# A nanobody against the ribonuclease E inhibitor RraB

The target is RraB, a ribonuclease E inhibitor from Alteromonadaceae, and the sequence used here may be just one domain of the protein. The binding site spans a helix near the N terminus, the loop after it, neighbouring strands and the C-terminal tail. The binder is a 124-residue nanobody (VHH), numbered sequentially along its chain rather than by an antibody scheme.

Target sequence: MVAAKLERIANSGIDISGAHEVEFEFLVNTQKLAKDLVRHFYHPDNSMRTAIKKNRSHSGYIVKLRIDSYLTIKAISENLVWLNKKAKSNFAELESWRVVLRT

Starting nanobody: QVQLQESGGGLVQAGGSLRLSCAASGRTSSLKAMGWFRQAPGKEREFVATVYLSNGFTVYADFVKGRFTLSRDNAKNMVYLQMNSLKPEDTAVYYCGAQEEDYLSFDAEDYDYWGQGTQVTVSS

Computed backbone of the complex, before any changes:
């Protein structure tokens, strides 16, 4: 649940104000489907950063998408709704999301 | 490509202290975080603490409550877990884990490399 995960993040000691890099992970069955999904995330301003990796545990591929987002229930939930719709129309499954610490 | 080796486990009476060490070897320049999980019999692996190697940011599980301190020596590719005020509930195999990403994560699935574990037993 988004709220519970955000609470754990807030309690970690990180400053949650402002925008953070958030990564969304998608499962897809084939390399072609992974490439097709990545094309939907392209923006010339580099606001959507993607990578494709082979799934080591299962057949298929992982697509990772990084965007900047506020760590609020509203912002994360709106991204999840939008990305779930994109995943479904591209034969992908949105699996998880994570905060990436900028170091 | 990366190997992790834990040491420092053992038997200690409640209230005592232990210091665990984890040495990383191999392609260690790819690592961005190192930390500790633990696993008691019949339970899943549980997050204990992680340090982010570039800036030293450290995160602890709630149950630590200031009893454990995680520190690092980047030059030696080592992390240390100082465990004080140990309780019987701390009895577990302690695993060193490492990430090639700097995810703020409490989940074992986000760690790319693992050691073989070191047993900590706290007697009452």

All the structures and binding outcomes described here come from computation, and none has been measured.

In the starting model, the binder's CDR2 meets the target's helix, loop and tail through Tyr52, Ser54, Phe57 and Val59. Its CDR3 lies along target residues 98 to 103, with binder Glu101, Asp102, Tyr103, Leu104, Phe106 and Asp110 making contact. Each design is built from the best so far, called the incumbent, and compared with it.

## The helix contact and the target's tail

The first design changes binder Phe106→Trp in CDR3, and the modelled interaction gets far weaker. Phe106 rests against Arg8 and Ser12 on the target's helix, whereas the Trp variant cannot be placed on the target with confidence. The larger ring may be hard to accommodate, though without a reliable pose this is only a guess. The starting nanobody remains the incumbent.

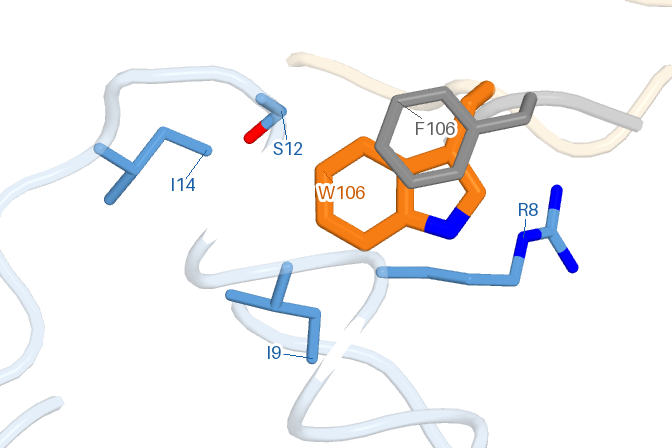
Phe106→Trp beside target Arg8, Ile9, Ser12 and Ile14, with the old side chain in gray, the new one in orange and the target's residues in blue. Each close-up shows one of several predicted models, with close polar atoms joined by dashes; the text counts only contacts that most of the models share.

Tyr52→Ile in CDR2 and Asp102→Asn in CDR3, made together, are predicted to be tolerated, with about the same result as the incumbent. Ile52 leans on target Leu101 just as the tyrosine does. Asn102 keeps the backbone-to-backbone hydrogen bond with that leucine, and adds another hydrogen bond to its backbone in place of packing against it. Where the aspartate hydrogen-bonds to target Thr103, the asparagine simply rests against it. Neither the ring at 52 nor the charge at 102 seems essential, although the two effects could be cancelling. Neither change is kept.

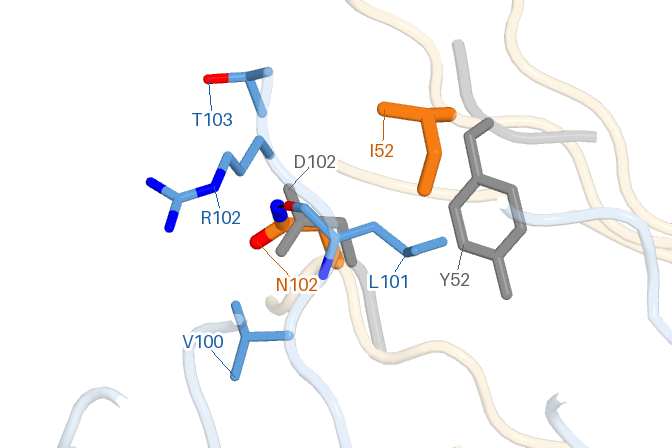
Tyr52→Ile and Asp102→Asn near target Val100, Leu101, Arg102 and Thr103.

With Tyr52→Lys in CDR2, predicted affinity decreases sharply. The tyrosine covers target Leu101, but the lysine variant yields no trustworthy pose, so its contacts are unknown. Tyrosine and isoleucine both offer the leucine an uncharged, largely nonpolar surface, and a charged side chain plausibly suits that spot less well. Tyr52 stays.

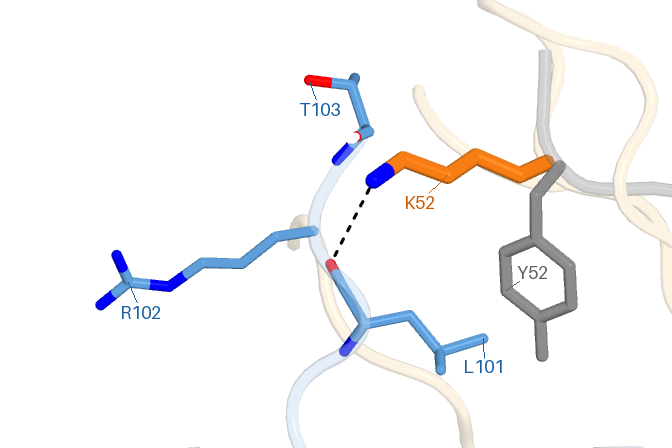
Tyr52→Lys near target Leu101, Arg102 and Thr103.

## The base of CDR3 and the helix

Gln99→Met, near the start of the binder's CDR3, is predicted to improve binding. Neither residue makes a lasting contact with the target. Elsewhere, binder Leu104 picks up a contact with target Ser12, and binder Ser54 stops packing against target Thr103. Methionine might help the loop settle into a useful shape, but the contacts do not explain the gain. The Met99 design becomes the incumbent.

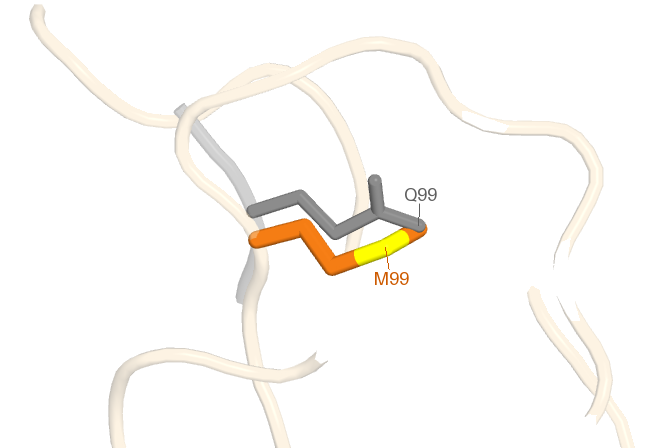
Gln99→Met, with no target residue close enough to be drawn.

On the Met99 background, Phe106→Trp leaves predicted affinity essentially unchanged. In this incumbent the phenylalanine touches only target Arg8, while the tryptophan reaches both Arg8 and Ile9. Binder Ser54 also regains its contact with target Thr103. The added contacts bring no net benefit, so Phe106 is retained. A change that looked very damaging in the starting nanobody is neutral here, which shows how much a prediction can depend on the surrounding sequence.

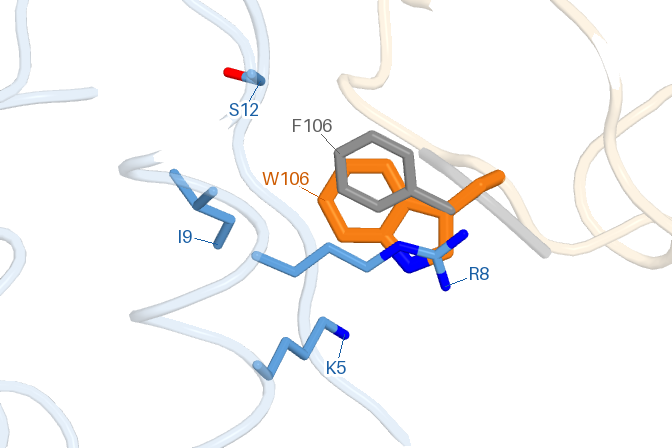
Phe106→Trp beside target Lys5, Arg8, Ile9 and Ser12.

## CDR3 across the strands

Tyr103→Asp, in the middle of the binder's CDR3, is predicted to be severely damaging. The tyrosine hydrogen-bonds to target Glu23 and Lys64 and packs against Glu23, Arg98 and Val100. With aspartate, no dependable complex emerges. A short, acidic side chain probably cannot cover the same surface, and it would bring a negative charge toward target Glu23. The change is dropped.

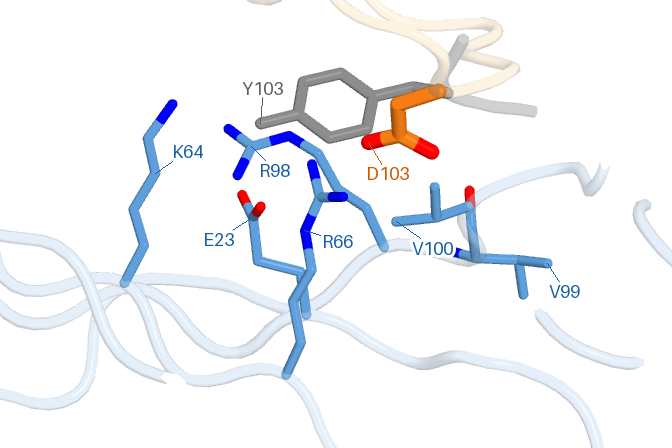
Tyr103→Asp, with the variant laid onto the earlier design's pose, among target Glu23, Lys64, Arg66, Arg98 and Val100.

A design pairing Glu101→Leu with Asp102→Thr, both in CDR3, underperforms in silico. In the incumbent, binder Glu101 forms salt bridges with target Lys53 and Arg66, whereas its leucine replacement only grazes Lys64 and Arg66. Thr102 preserves the backbone pairing with target Leu101, adds a hydrogen bond to that residue's backbone, and packs against both Leu101 and Thr103. It loses the aspartate's hydrogen bond to target Thr103. Removing an acid from a basic patch is a likely cost, but the two changes are not tested separately. Neither is carried forward.

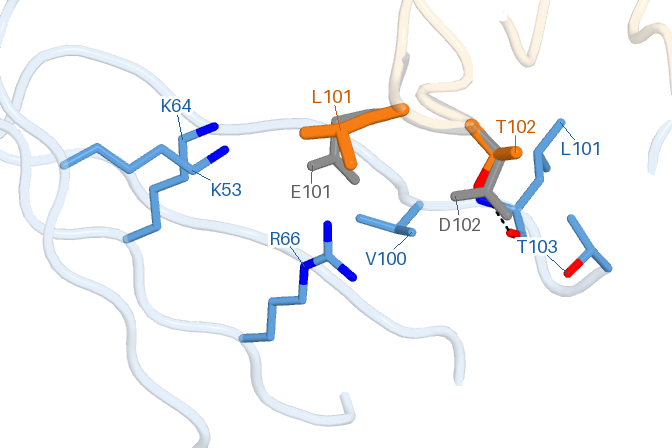
Glu101→Leu and Asp102→Thr near target Lys53, Lys64, Arg66, Val100, Leu101 and Thr103.

When binder Tyr103→Phe is tried, the modelled interaction gets much weaker. The ring still lies against target Glu23, Arg98 and Val100, but the hydrogen bonds to Glu23 and Lys64 are gone. Only a hydroxyl distinguishes the two residues, so this is an unusually clean comparison. That group can both donate and accept hydrogen bonds, which probably makes it a good partner for an acid and a lysine lying side by side. Tyr103 is kept.

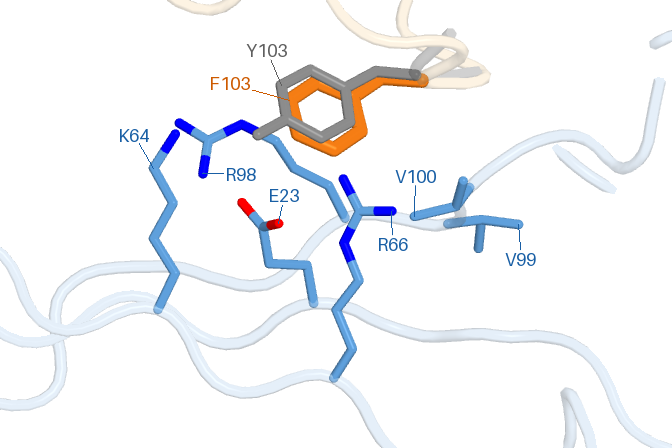
Tyr103→Phe among target Glu23, Lys64, Arg66, Arg98 and Val100.

## The hydrophobic patch and its rim

Leu104→Val in CDR3 is predicted to be advantageous. The leucine sits among target Ile9, Ser12, Ile14, Val99 and Leu101, and its backbone hydrogen-bonds to that of Val99. Valine keeps this bond and all the hydrophobic partners, giving up only Ser12. Binder Phe57 also loses its contact with target Gly13. Fewer contacts do not in themselves account for a gain. One possibility is that valine, which is compact and favors an extended backbone, fits more easily alongside the target's strand. Val104 joins Met99 in the new incumbent.

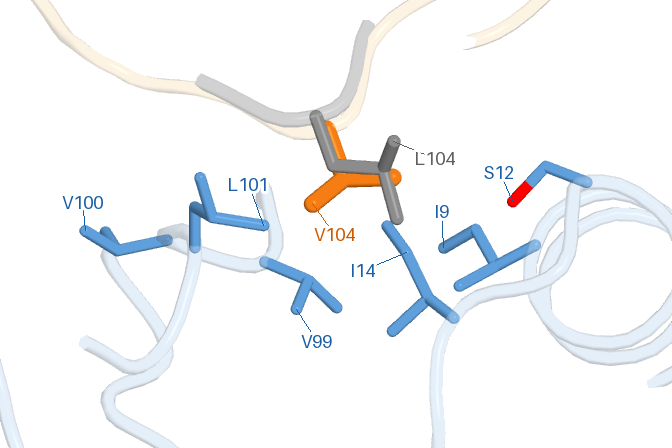
Leu104→Val among target Ile9, Ser12, Ile14, Val99 and Leu101.

With Met99 and Val104 in place, Phe106→Trp is predicted to impair binding. Phenylalanine now touches target Arg8, Ile9 and Ser12, and tryptophan touches the same residues, so the contacts offer no explanation. The extra bulk may simply have nothing to add on this face of the helix. Phe106 stays.

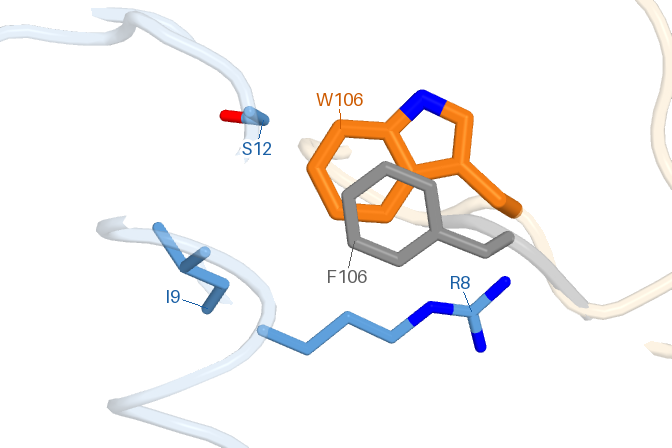
Phe106→Trp against target Arg8, Ile9 and Ser12.

A design combining Phe57→Leu in CDR2 with Asp102→Pro in CDR3 outperforms the incumbent in silico. Leu57 keeps the phenylalanine's contacts with target Ile14 and Leu101. Pro102 retains the backbone hydrogen bond with target Leu101 and adds packing against Val100. In addition, binder Glu101 no longer sits close to the like charge of target Glu23. Proline may stiffen the loop in its bound shape, and easing the repulsion could help too, but the gain cannot be assigned to either change alone. Both enter the incumbent, which now carries Leu57, Met99, Pro102 and Val104.

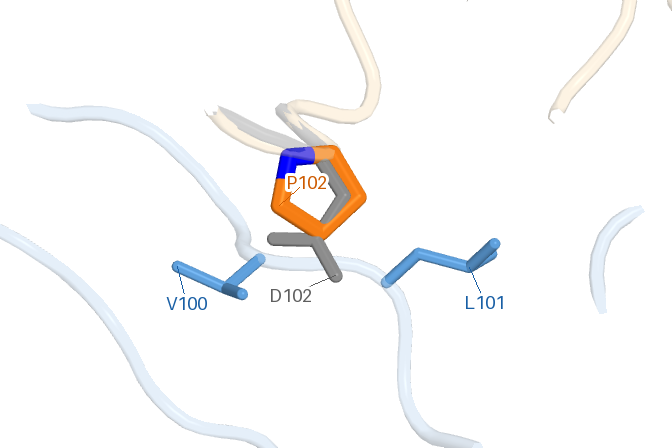
Asp102→Pro beside target Val100 and Leu101.

Predicted affinity decreases with Phe106→Met in CDR3. Where the ring spans target Arg8, Ile9 and Ser12, methionine reaches only Arg8. A slender, flexible chain seems to cover the helix less well than a flat ring, and the change is discarded.

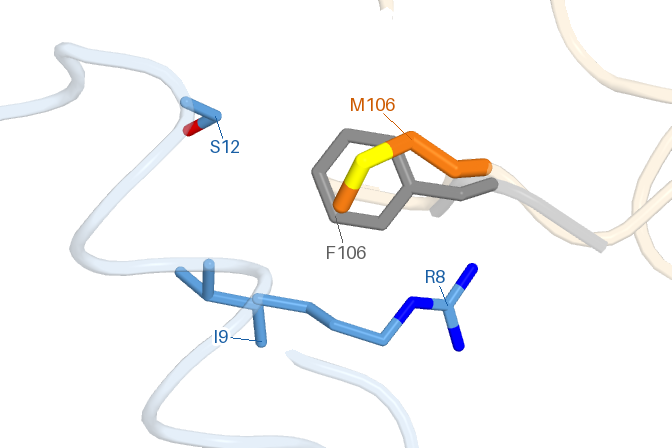
Phe106→Met beside target Arg8, Ile9 and Ser12.

Phe106→Tyr, at the same binder position, underperforms in silico. Tyrosine still lies against target Arg8 and Ser12 and gains a hydrogen bond to Ser12, but it loses the contact with Ile9. The new bond may not repay the lost nonpolar packing and the cost of taking a hydroxyl out of water. The incumbent keeps Phe106.

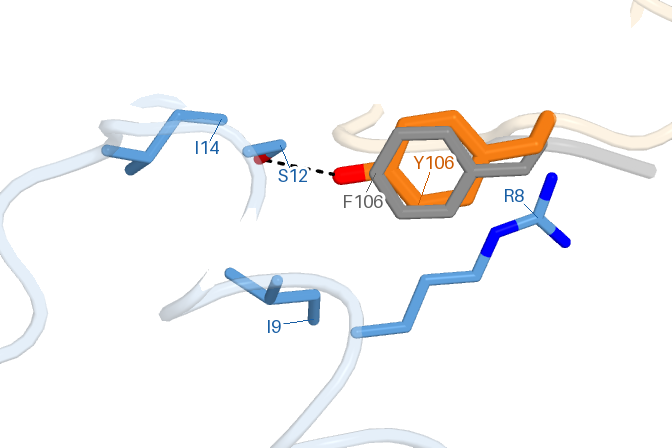
Phe106→Tyr beside target Arg8, Ile9, Ser12 and Ile14.

## The charged surface around target Glu23 and Arg98

Binder Tyr103→His is predicted to impair binding greatly. Histidine keeps a hydrogen bond to target Glu23 and still rests on Arg98. It loses the bond to Lys64, however, along with the packing against Glu23 and Val100. The smaller ring appears to do only part of the tyrosine's job, and it is not adopted.

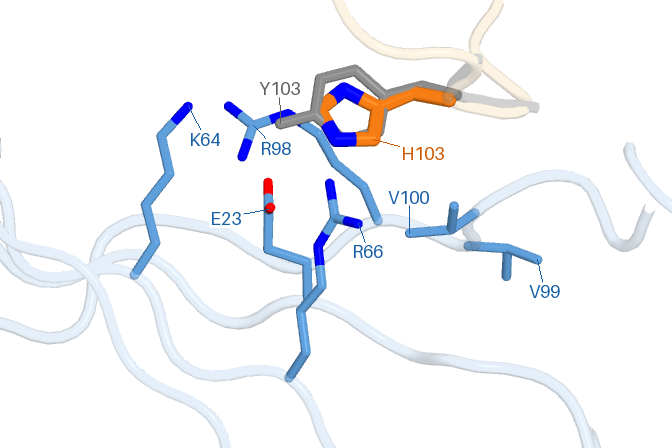
Tyr103→His among target Glu23, Lys64, Arg66, Arg98 and Val100.

For Tyr103→Lys, the modelled interaction gets far weaker. Lysine forms a salt bridge with target Glu23 and packs against Arg98, but the tyrosine's bond to Lys64 and its contact with Val100 disappear. The new positive charge also lies close to target Lys64, Arg66 and Arg98. Elsewhere, binder Glu101 comes near target Glu23 again, and binder Pro102 gains a contact with target Leu101. One attractive pairing probably cannot offset the lost ring and the surrounding repulsion. Tyr103 remains.

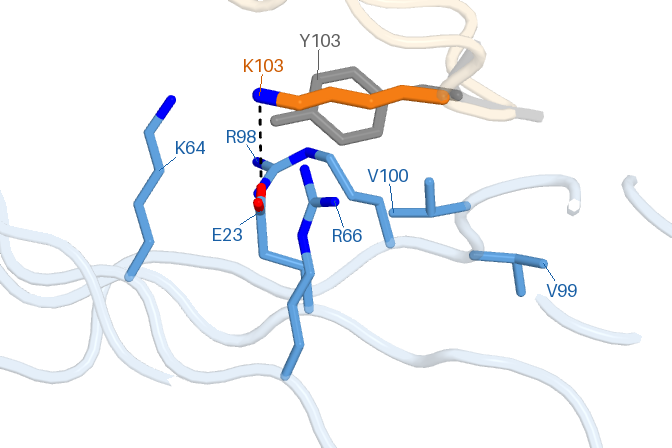
Tyr103→Lys among target Glu23, Lys64, Arg66, Arg98 and Val100.

Together, Ser54→Gly in CDR2 and Asp110→Arg in CDR3 are predicted to be highly damaging. Ser54 only brushes target Thr103 in the incumbent, and glycine has no consistent contact. Asp110 packs against target Arg98 and forms a salt bridge with it. Arginine keeps the packing but turns the attraction into a meeting of like charges. The charge reversal is the likelier cause, though this pair alone cannot establish that. Both changes are dropped.

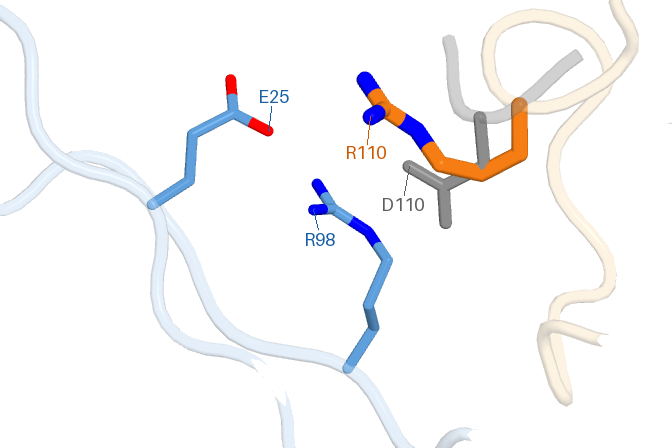
Asp110→Arg near target Glu25 and Arg98.

With Asp110→Arg alone, predicted affinity decreases steeply. The salt bridge with target Arg98 again gives way to packing between like charges, and a new salt bridge with target Glu25 does not compensate. Binder Ser54 gains packing against target Thr103, while binder Leu57 loses its contact with target Ile14. The reversal is therefore enough to cause a large predicted loss without the glycine, which suggests that Arg98 is best met by an acid. Asp110 is retained.

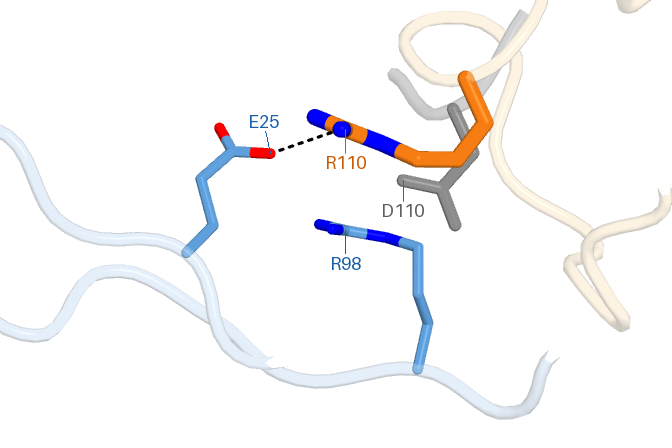
Asp110→Arg on its own, near target Glu25 and Arg98.

## The whole interface

The best design overall carries Phe57→Leu, Gln99→Met, Asp102→Pro and Leu104→Val. It far outperforms the starting nanobody in silico, and its interface is predicted with confidence.

Final nanobody: QVQLQESGGGLVQAGGSLRLSCAASGRTSSLKAMGWFRQAPGKEREFVATVYLSNGLTVYADFVKGRFTLSRDNAKNMVYLQMNSLKPEDTAVYYCGAMEEPYVSFDAEDYDYWGQGTQVTVSS

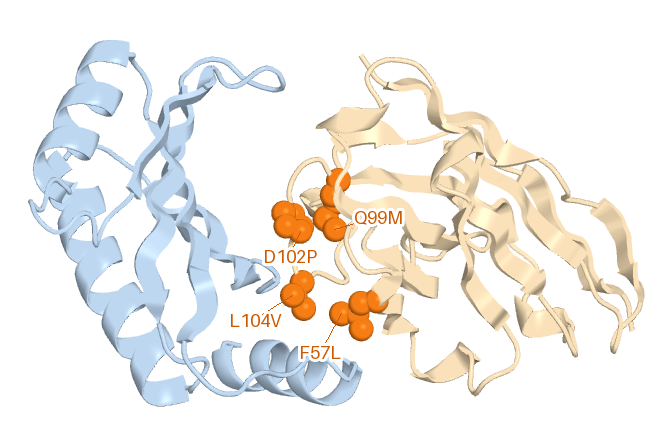
The whole final complex, with the target in pale blue, the binder in pale orange and the side chains that differ from the start as orange spheres.

On the target's charged strand surface, the predictions strongly favor tyrosine at binder position 103. Its ring lies against target Arg98 and Val100 while its hydroxyl links Glu23 and Lys64, and Asp, Phe, His and Lys all fall far short. They also favor acids on either side: binder Asp110 opposite target Arg98 and, on the less direct evidence of a paired change, binder Glu101 opposite target Arg66.

Along the target's C-terminal stretch, the favored design makes backbone hydrogen bonds from binder Pro102 to target Leu101 and from binder Val104 to target Val99. Valine is preferred to leucine in the patch formed by target Ile9, Ile14, Val99 and Leu101. Binder Tyr52, Leu57 and Val59 add largely nonpolar cover beside it, although the evidence for Leu57 and Pro102 applies only to the pair. Against the helix, phenylalanine is the preferred residue at binder position 106, where Met and Tyr do worse and Trp at best matches it. Methionine is favored at binder position 99 despite having no steady contact with the target.

The predictions argue against placing a positive charge at binder positions 52, 103 or 110, removing the hydroxyl of Tyr103, or assuming that a larger side chain or an extra hydrogen bond will strengthen the interface.